Researcher: What surface does this nanobody cover on its target, an HPt domain-containing protein from Sphingobacteriaceae?

Target sequence: MYTNFSQQNMKTKIFDVNLAYLNDIAGGSTEFIIDMIDIFIEQTPIYFTQLGEAIQQKDWKATADSAHKIKPTLAFVGADELKDMMSVIESNARKLVDLDTIEKDFLEINETCVLIYEGLAKAKQELLTKI

Starting nanobody: QVQLQESGGGLVQPGGSLRLSCAASGGTGETILLSWVRQAPGEGREWVSSILWFLDAAFYADSVKGRFTIARDNVKNTLYLLMDSLKSDDTAVYYCAKVDVTPSDEAEIHWGQGTQVTVSS

The predicted pose of the binder on its target:
Amino acid sequence: MYTNFSQQNMKTKIFDVNLAYLNDIAGGSTEFIIDMIDIFIEQTPIYFTQLGEAIQQKDWKATADSAHKIKPTLAFVGADELKDMMSVIESNARKLVDLDTIEKDFLEINETCVLIYEGLAKAKQELLTKI
Amino acid sequence: QVQLQESGGGLVQPGGSLRLSCAASGGTGETILLSWVRQAPGEGREWVSSILWFLDAAFYADSVKGRFTIARDNVKNTLYLLMDSLKSDDTAVYYCAKVDVTPSDEAEIHWGQGTQVTVSS
């Protein structure tokens, strides 16, 4: 059973940003891609802070609502595994089950998202050198 | 199935104004991004403007900033592009695009058929 395989790979990988599906909208526009990177890096930590505070307070309705708001953003950048983990947090908080796992799951998502921020920042710098 | 229909294009003189509409129907997905993209004859597609739905943020290409405004009406399920101070460079077919997350958590792009904007004296 490959239960540890993805964790080891996540710790040793530089995350690739998957915005390729938006190329038809971008039309070669680096402005569009940079704007999407900037808003993700700027806004996503705010949502994660709100979620973390709800979890710390054991406010499970606010936890579920905050987790729900983050999922479209994760889908947008192609972070499907993180989106699925966030869906588990949302479901558990709404149903009031497995509450003891929520903080651990959140910390793992948050650590992985830092790597995504670093990958996006690198992609932005590469785009800026092409202007 | 999601269907997008643009309207509001036409012939206008330089300095004039137009309002484009994109009516959406169908589909079961959750909207992430709404966009306007234009294509002039013999040119590639050019991004014009977007709304990032869940962050309630609007973005514009530098070429249209200050002249164009993107807006949405959630009741009518309609996207708008308000175009002021039009120039000949704005002549193009304007397409709306909608990025949804499907029930299977996949991002998909849906396109309209386009509406012609011609800026000519």

Modeller: It covers a mostly helical face and an adjoining loop. The target's Tyr21, Ile25, Phe32, Met36, Ile39, Pro72, Ala75 and Phe76 form a largely hydrophobic surface, with charged residues such as Asp35 and Lys83 alongside. All structures and binding effects discussed here are computed, not measured. Numbering is sequential along each chain and follows no antibody scheme.

Researcher: What happens when the binder's CDR1 takes the mutation Glu30 to Asp?

Modeller: Glu30 only grazes the target's His68 and Pro72. The mutant scores about level with the starting design, which remains the running best. Asp30 keeps the charge but finds no lasting partner, probably a small loss when the original contact is so marginal.

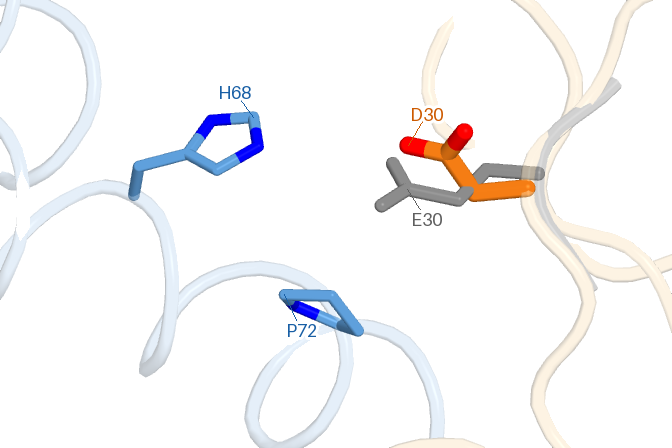
Glu30 to Asp near the target's His68 and Pro72, with the old side chain gray, the new one orange and target residues blue. Dashes in these pictures mark polar contacts in a single prediction; a bond that most other predictions lack is treated as absent in the text.

Researcher: And Val101 to Trp, in CDR3?

Modeller: Val101 rests against the target's Ala75. This mutant scores above the start and becomes the running best. Trp101 spreads across the target's Lys71, Pro72, Ala75 and Lys83, and its broad ring likely buries proline and lysine carbons that valine covers poorly. Other contacts shift too: the binder's Glu30 gains a hydrogen bond to the target's His68, while the binder's Leu52 leaves the target's Phe76.

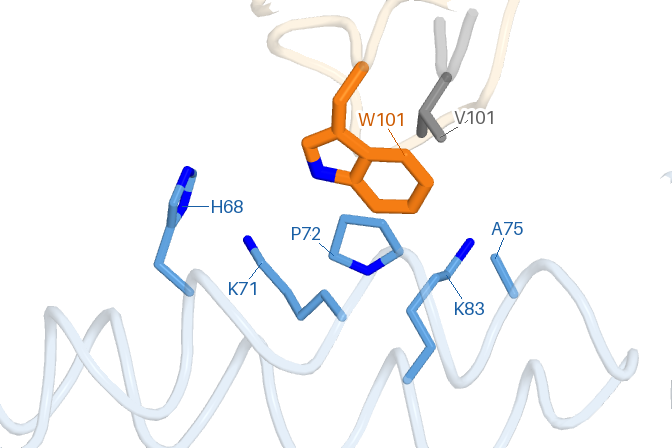
Val101 to Trp, with the target's Lys71, Pro72, Ala75 and Lys83.

Researcher: How does Phe54 to Trp fare in CDR2?

Modeller: In the running best, Phe54 lies against the target's Tyr47. The two designs score about the same, so the mutation is not kept. Trp54 stays on Tyr47, hydrogen-bonds to it and reaches the target's Phe76, yet these extra contacts bring no clear predicted benefit.

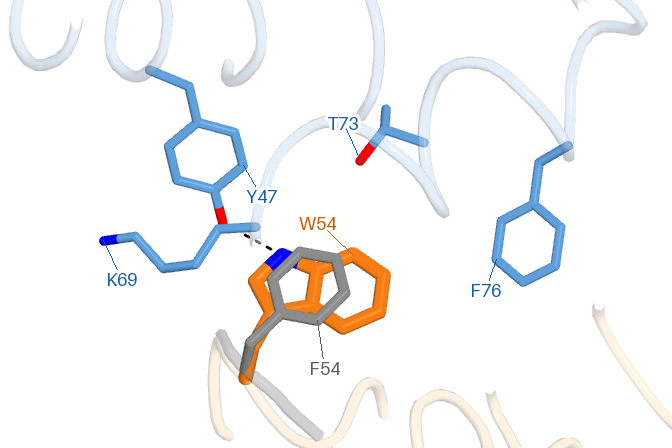
Phe54 to Trp, with the target's Tyr47, Lys69, Thr73 and Phe76.

Researcher: What about Ile32 to Arg, in CDR1?

Modeller: Ile32 sits on the target's Pro72 and Phe76. The mutant scores far below the running best and is set aside. No reliable bound arrangement emerges, so I cannot describe its contacts. Presumably a long, charged side chain is costly to bury against two nonpolar rings.

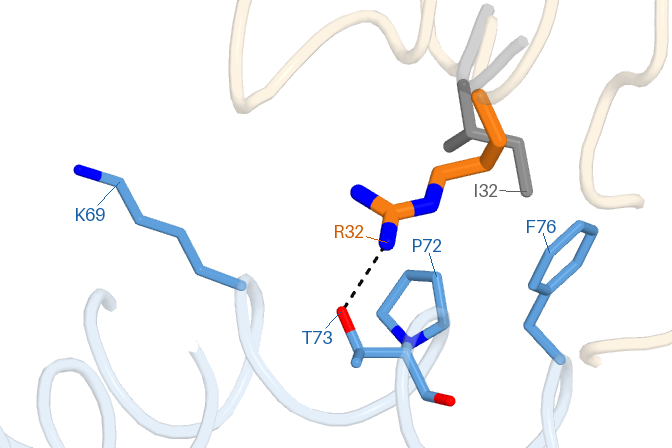
Ile32 to Arg, with the target's Lys69, Pro72, Thr73 and Phe76.

Researcher: What does Ala107 to Val do in CDR3?

Modeller: Ala107 touches the target's Tyr21. With valine the design scores on a par with the running best, and alanine stays. Val107 meets the same tyrosine, so its extra methyl groups seem to fit without adding much.

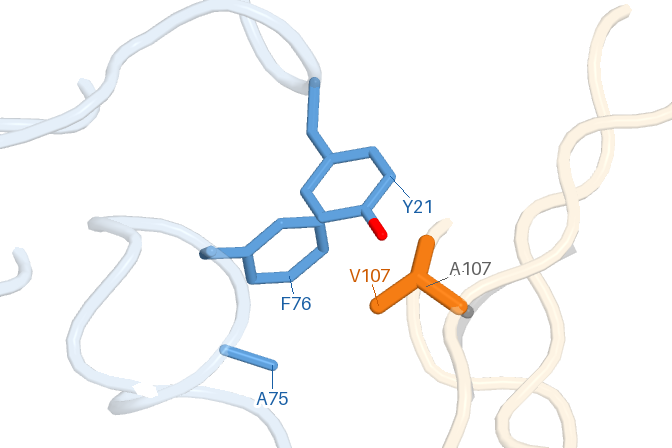
Ala107 to Val, with the target's Tyr21, Ala75 and Phe76.

Researcher: Back in CDR1, how does Ile32 to Met compare?

Modeller: This again replaces the isoleucine on the target's Pro72 and Phe76. It scores below the running best, so Ile32 remains. Met32 touches both residues, but contacts with the target's Ile25 pass from the binder's Leu33 and Val99 to its Val37 and Trp47. I infer that shape matters as well as hydrophobicity, with branched isoleucine seating the binder better than flexible methionine.

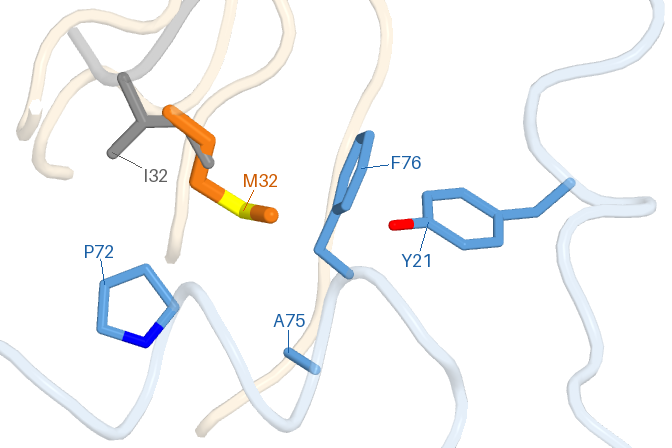
Ile32 to Met, with the target's Tyr21, Pro72, Ala75 and Phe76.

Researcher: And the binder's Phe54 to Asp?

Modeller: That removes the ring lying against the target's Tyr47. The mutant scores above the running best and takes its place, carrying Trp101 along. Asp54 settles against the target's Lys69. A negative charge near that lysine may help, although no salt bridge is modelled. Since tryptophan also offers no advantage over phenylalanine, aromatic bulk appears dispensable here.

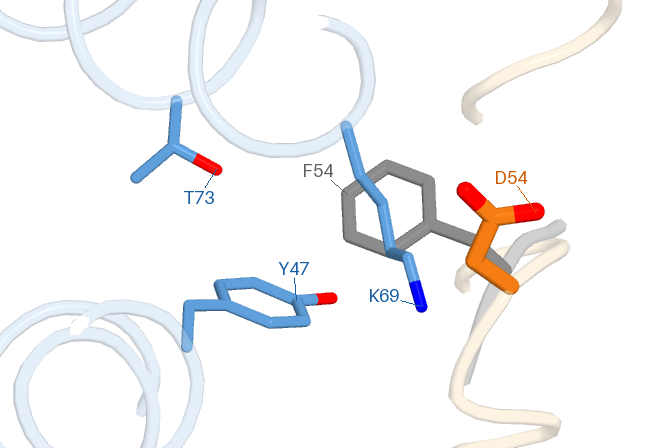
Phe54 to Asp, with the target's Tyr47, Lys69 and Thr73.

Researcher: Staying in CDR2, what comes of Phe59 to Tyr?

Modeller: Phe59 nestles among the target's Phe32, Asp35, Met36 and Ile39. Tyrosine scores below it and is not adopted. Of those partners Tyr59 retains only Ile39, and CDR3 loses contacts with the target's Ile25 and Phe76. The added hydroxyl may be hard to accommodate in this mostly nonpolar patch, displacing the ring.

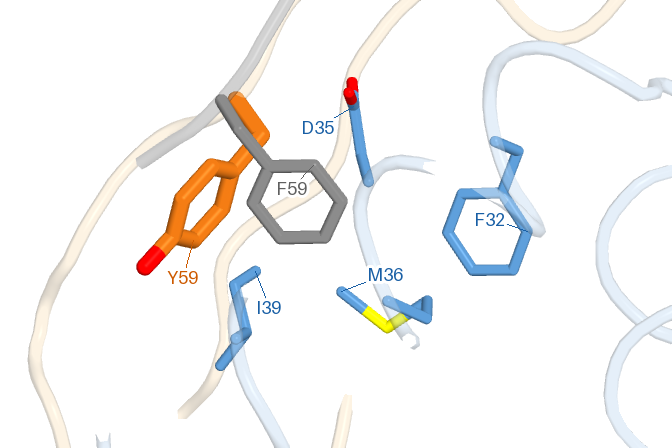
Phe59 to Tyr, with the target's Phe32, Asp35, Met36 and Ile39.

Researcher: What about Phe59 to His?

Modeller: The starting point is the same phenylalanine, on the target's Phe32, Asp35, Met36 and Ile39. This mutant also scores below the running best, which keeps Phe59. His59 hydrogen-bonds to Asp35 and still touches Ile39, but lets go of Phe32 and Met36. Both of the more polar rings lose those hydrophobic partners, and a hydrogen bond apparently does not make up for them.

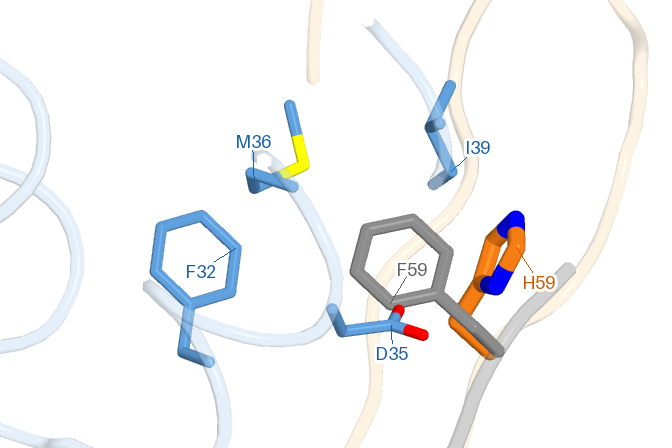
Phe59 to His, with the target's Phe32, Asp35, Met36 and Ile39.

Researcher: How does the binder respond to Ala107 to Gly?

Modeller: In the current running best, Ala107 just brushes the target's Tyr21 and Phe76. The mutant scores far below that design and is dropped. Gly107 still skims Tyr21, so local contacts hardly explain the size of the fall. Farther off, the binder's Leu33, Trp47 and Leu52 lose contact with the target's Phe32, Glu31 and Ile39, respectively. Glycine may loosen CDR3 and alter how the whole binder sits.

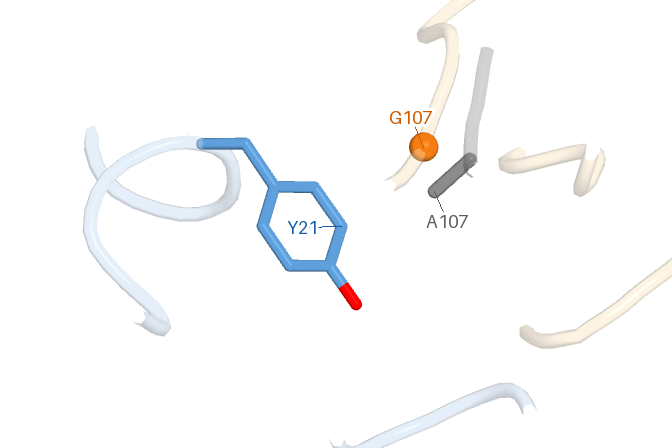
Ala107 to Gly near the target's Tyr21, with the old binder superimposed on the new pose.

Researcher: What does Trp101 to Val give, now that the binder carries Asp54?

Modeller: Trp101 spans the target's Lys71, Pro72, Ala75 and Lys83. The return to valine scores far below the running best, so tryptophan stays. Val101 reaches Pro72 and Ala75 but neither lysine, and contacts around the target's Ile25 rearrange. Tryptophan leads valine with either phenylalanine or aspartate at binder position 54, which supports the idea that this patch rewards broad coverage.

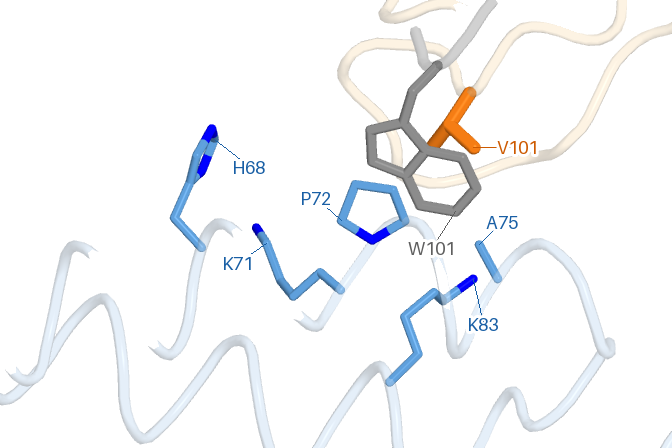
Trp101 to Val, with the target's Lys71, Pro72, Ala75 and Lys83.

Researcher: Further along CDR3, what about Ile109 to Asp?

Modeller: Ile109 leans on the target's Asp24 and Ile25. Scoring above the running best, this mutant replaces it, so Asp109 joins Asp54 and Trp101. The aspartate trades those contacts for a hydrogen bond to the target's Tyr21, and the binder's Leu33 also comes off Ile25. A carboxylate is a good acceptor for a tyrosine hydroxyl, which may account for part of the gain.

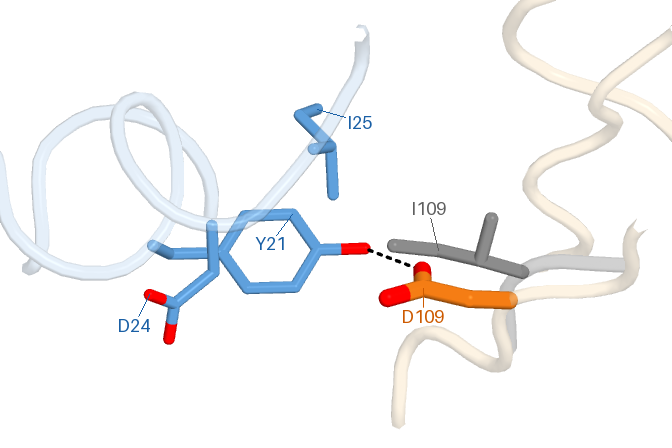
Ile109 to Asp, with the target's Tyr21, Asp24 and Ile25.

Researcher: And Ala107 to Ile on that binder?

Modeller: Here Ala107 rests on the target's Tyr21. The mutant scores roughly even with the running best and is not carried forward. Ile107 extends from Tyr21 to the target's Ala75 and Phe76, while the binder's Asp109 loses its hydrogen bond. Added packing may offset that loss, or the bond may be only part of what aspartate offers.

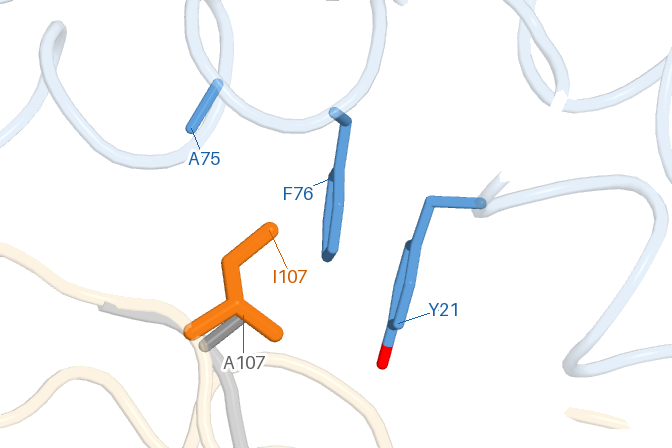
Ala107 to Ile, with the target's Tyr21, Ala75 and Phe76.

Researcher: What happens with the binder's Trp101 to Asp?

Modeller: The tryptophan still covers the target's Lys71, Pro72, Ala75 and Lys83. Aspartate scores far below it, leaving the running best unchanged. The mutant cannot be placed on the target with confidence. Although the lysines could attract an acid, the results with valine and aspartate together suggest that a large packing surface matters more here.

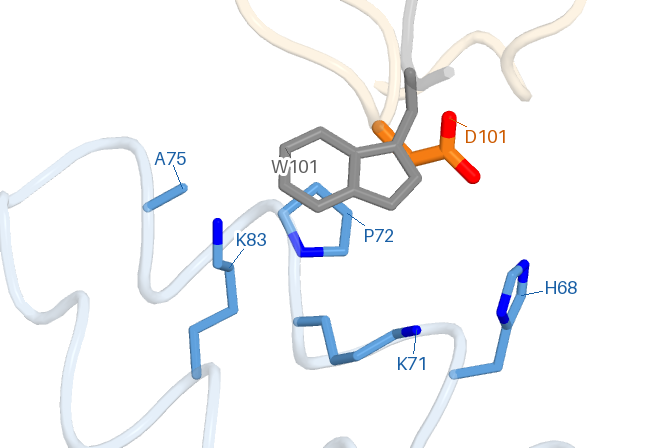
Trp101 to Asp, with the target's Lys71, Pro72, Ala75 and Lys83.

Researcher: How about Asp109 to Val, in the same loop?

Modeller: Asp109 hydrogen-bonds to the target's Tyr21. The valine mutant scores far below the running best, so aspartate is retained. Val109 makes no consistent contact with the target. Its side chain cannot hydrogen-bond and is perhaps too short to pack as isoleucine does, leaving it with neither interaction.

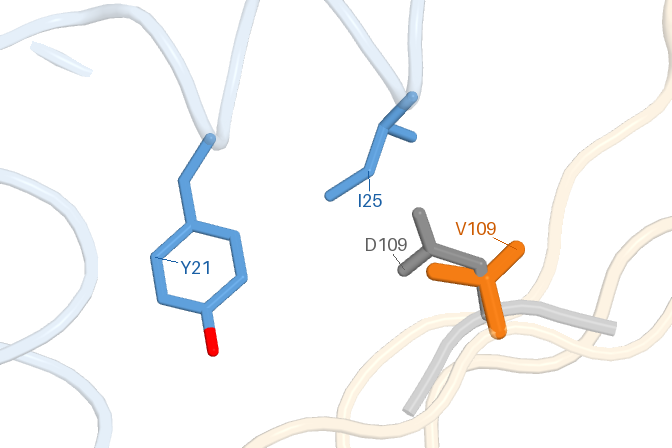
Asp109 to Val, with the target's Tyr21 and Ile25.

Researcher: Which design is best overall?

Modeller: The one combining Phe54 to Asp, Val101 to Trp and Ile109 to Asp. It scores far above the start, and its interface is predicted with confidence.

Its sequence: QVQLQESGGGLVQPGGSLRLSCAASGGTGETILLSWVRQAPGEGREWVSSILWDLDAAFYADSVKGRFTIARDNVKNTLYLLMDSLKSDDTAVYYCAKVDWTPSDEAEDHWGQGTQVTVSS

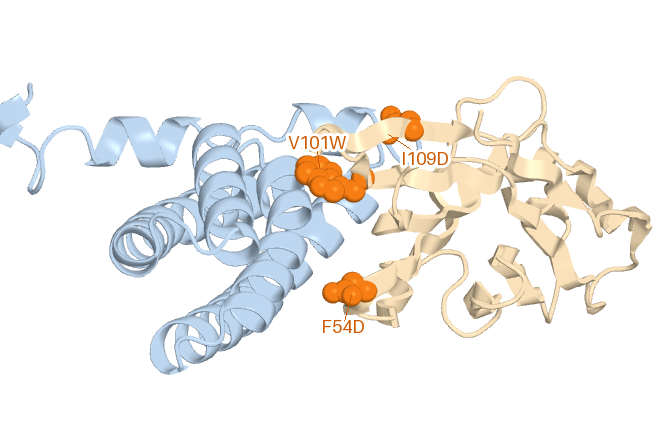
The whole final complex, with the target pale blue, the binder pale orange and the binder's Asp54, Trp101 and Asp109 side chains as orange spheres.

Researcher: So what does this target want from a binder?

Modeller: The predictions favor well-fitted hydrophobic side chains at three binder positions: branched Ile32 on the target's Pro72 and Phe76, Phe59 on its Phe32, Met36 and Ile39, and broad Trp101 across its Lys71, Pro72, Ala75 and Lys83. The binder's Leu33, Trp47, Leu52, Leu55 and Val99 extend the modelled packing, and its Asp105 forms a salt bridge with the target's Lys71, though no mutant tests these.

They also favor aspartate at binder positions 54 and 109, beside the target's Lys69 and Tyr21, respectively. Position 107 accepts alanine, valine or isoleucine, and position 30 takes either acid in the starting design. For predicted binding, avoid arginine or methionine at 32, more polar rings at 59, small side chains at 101, glycine at 107 and valine at 109.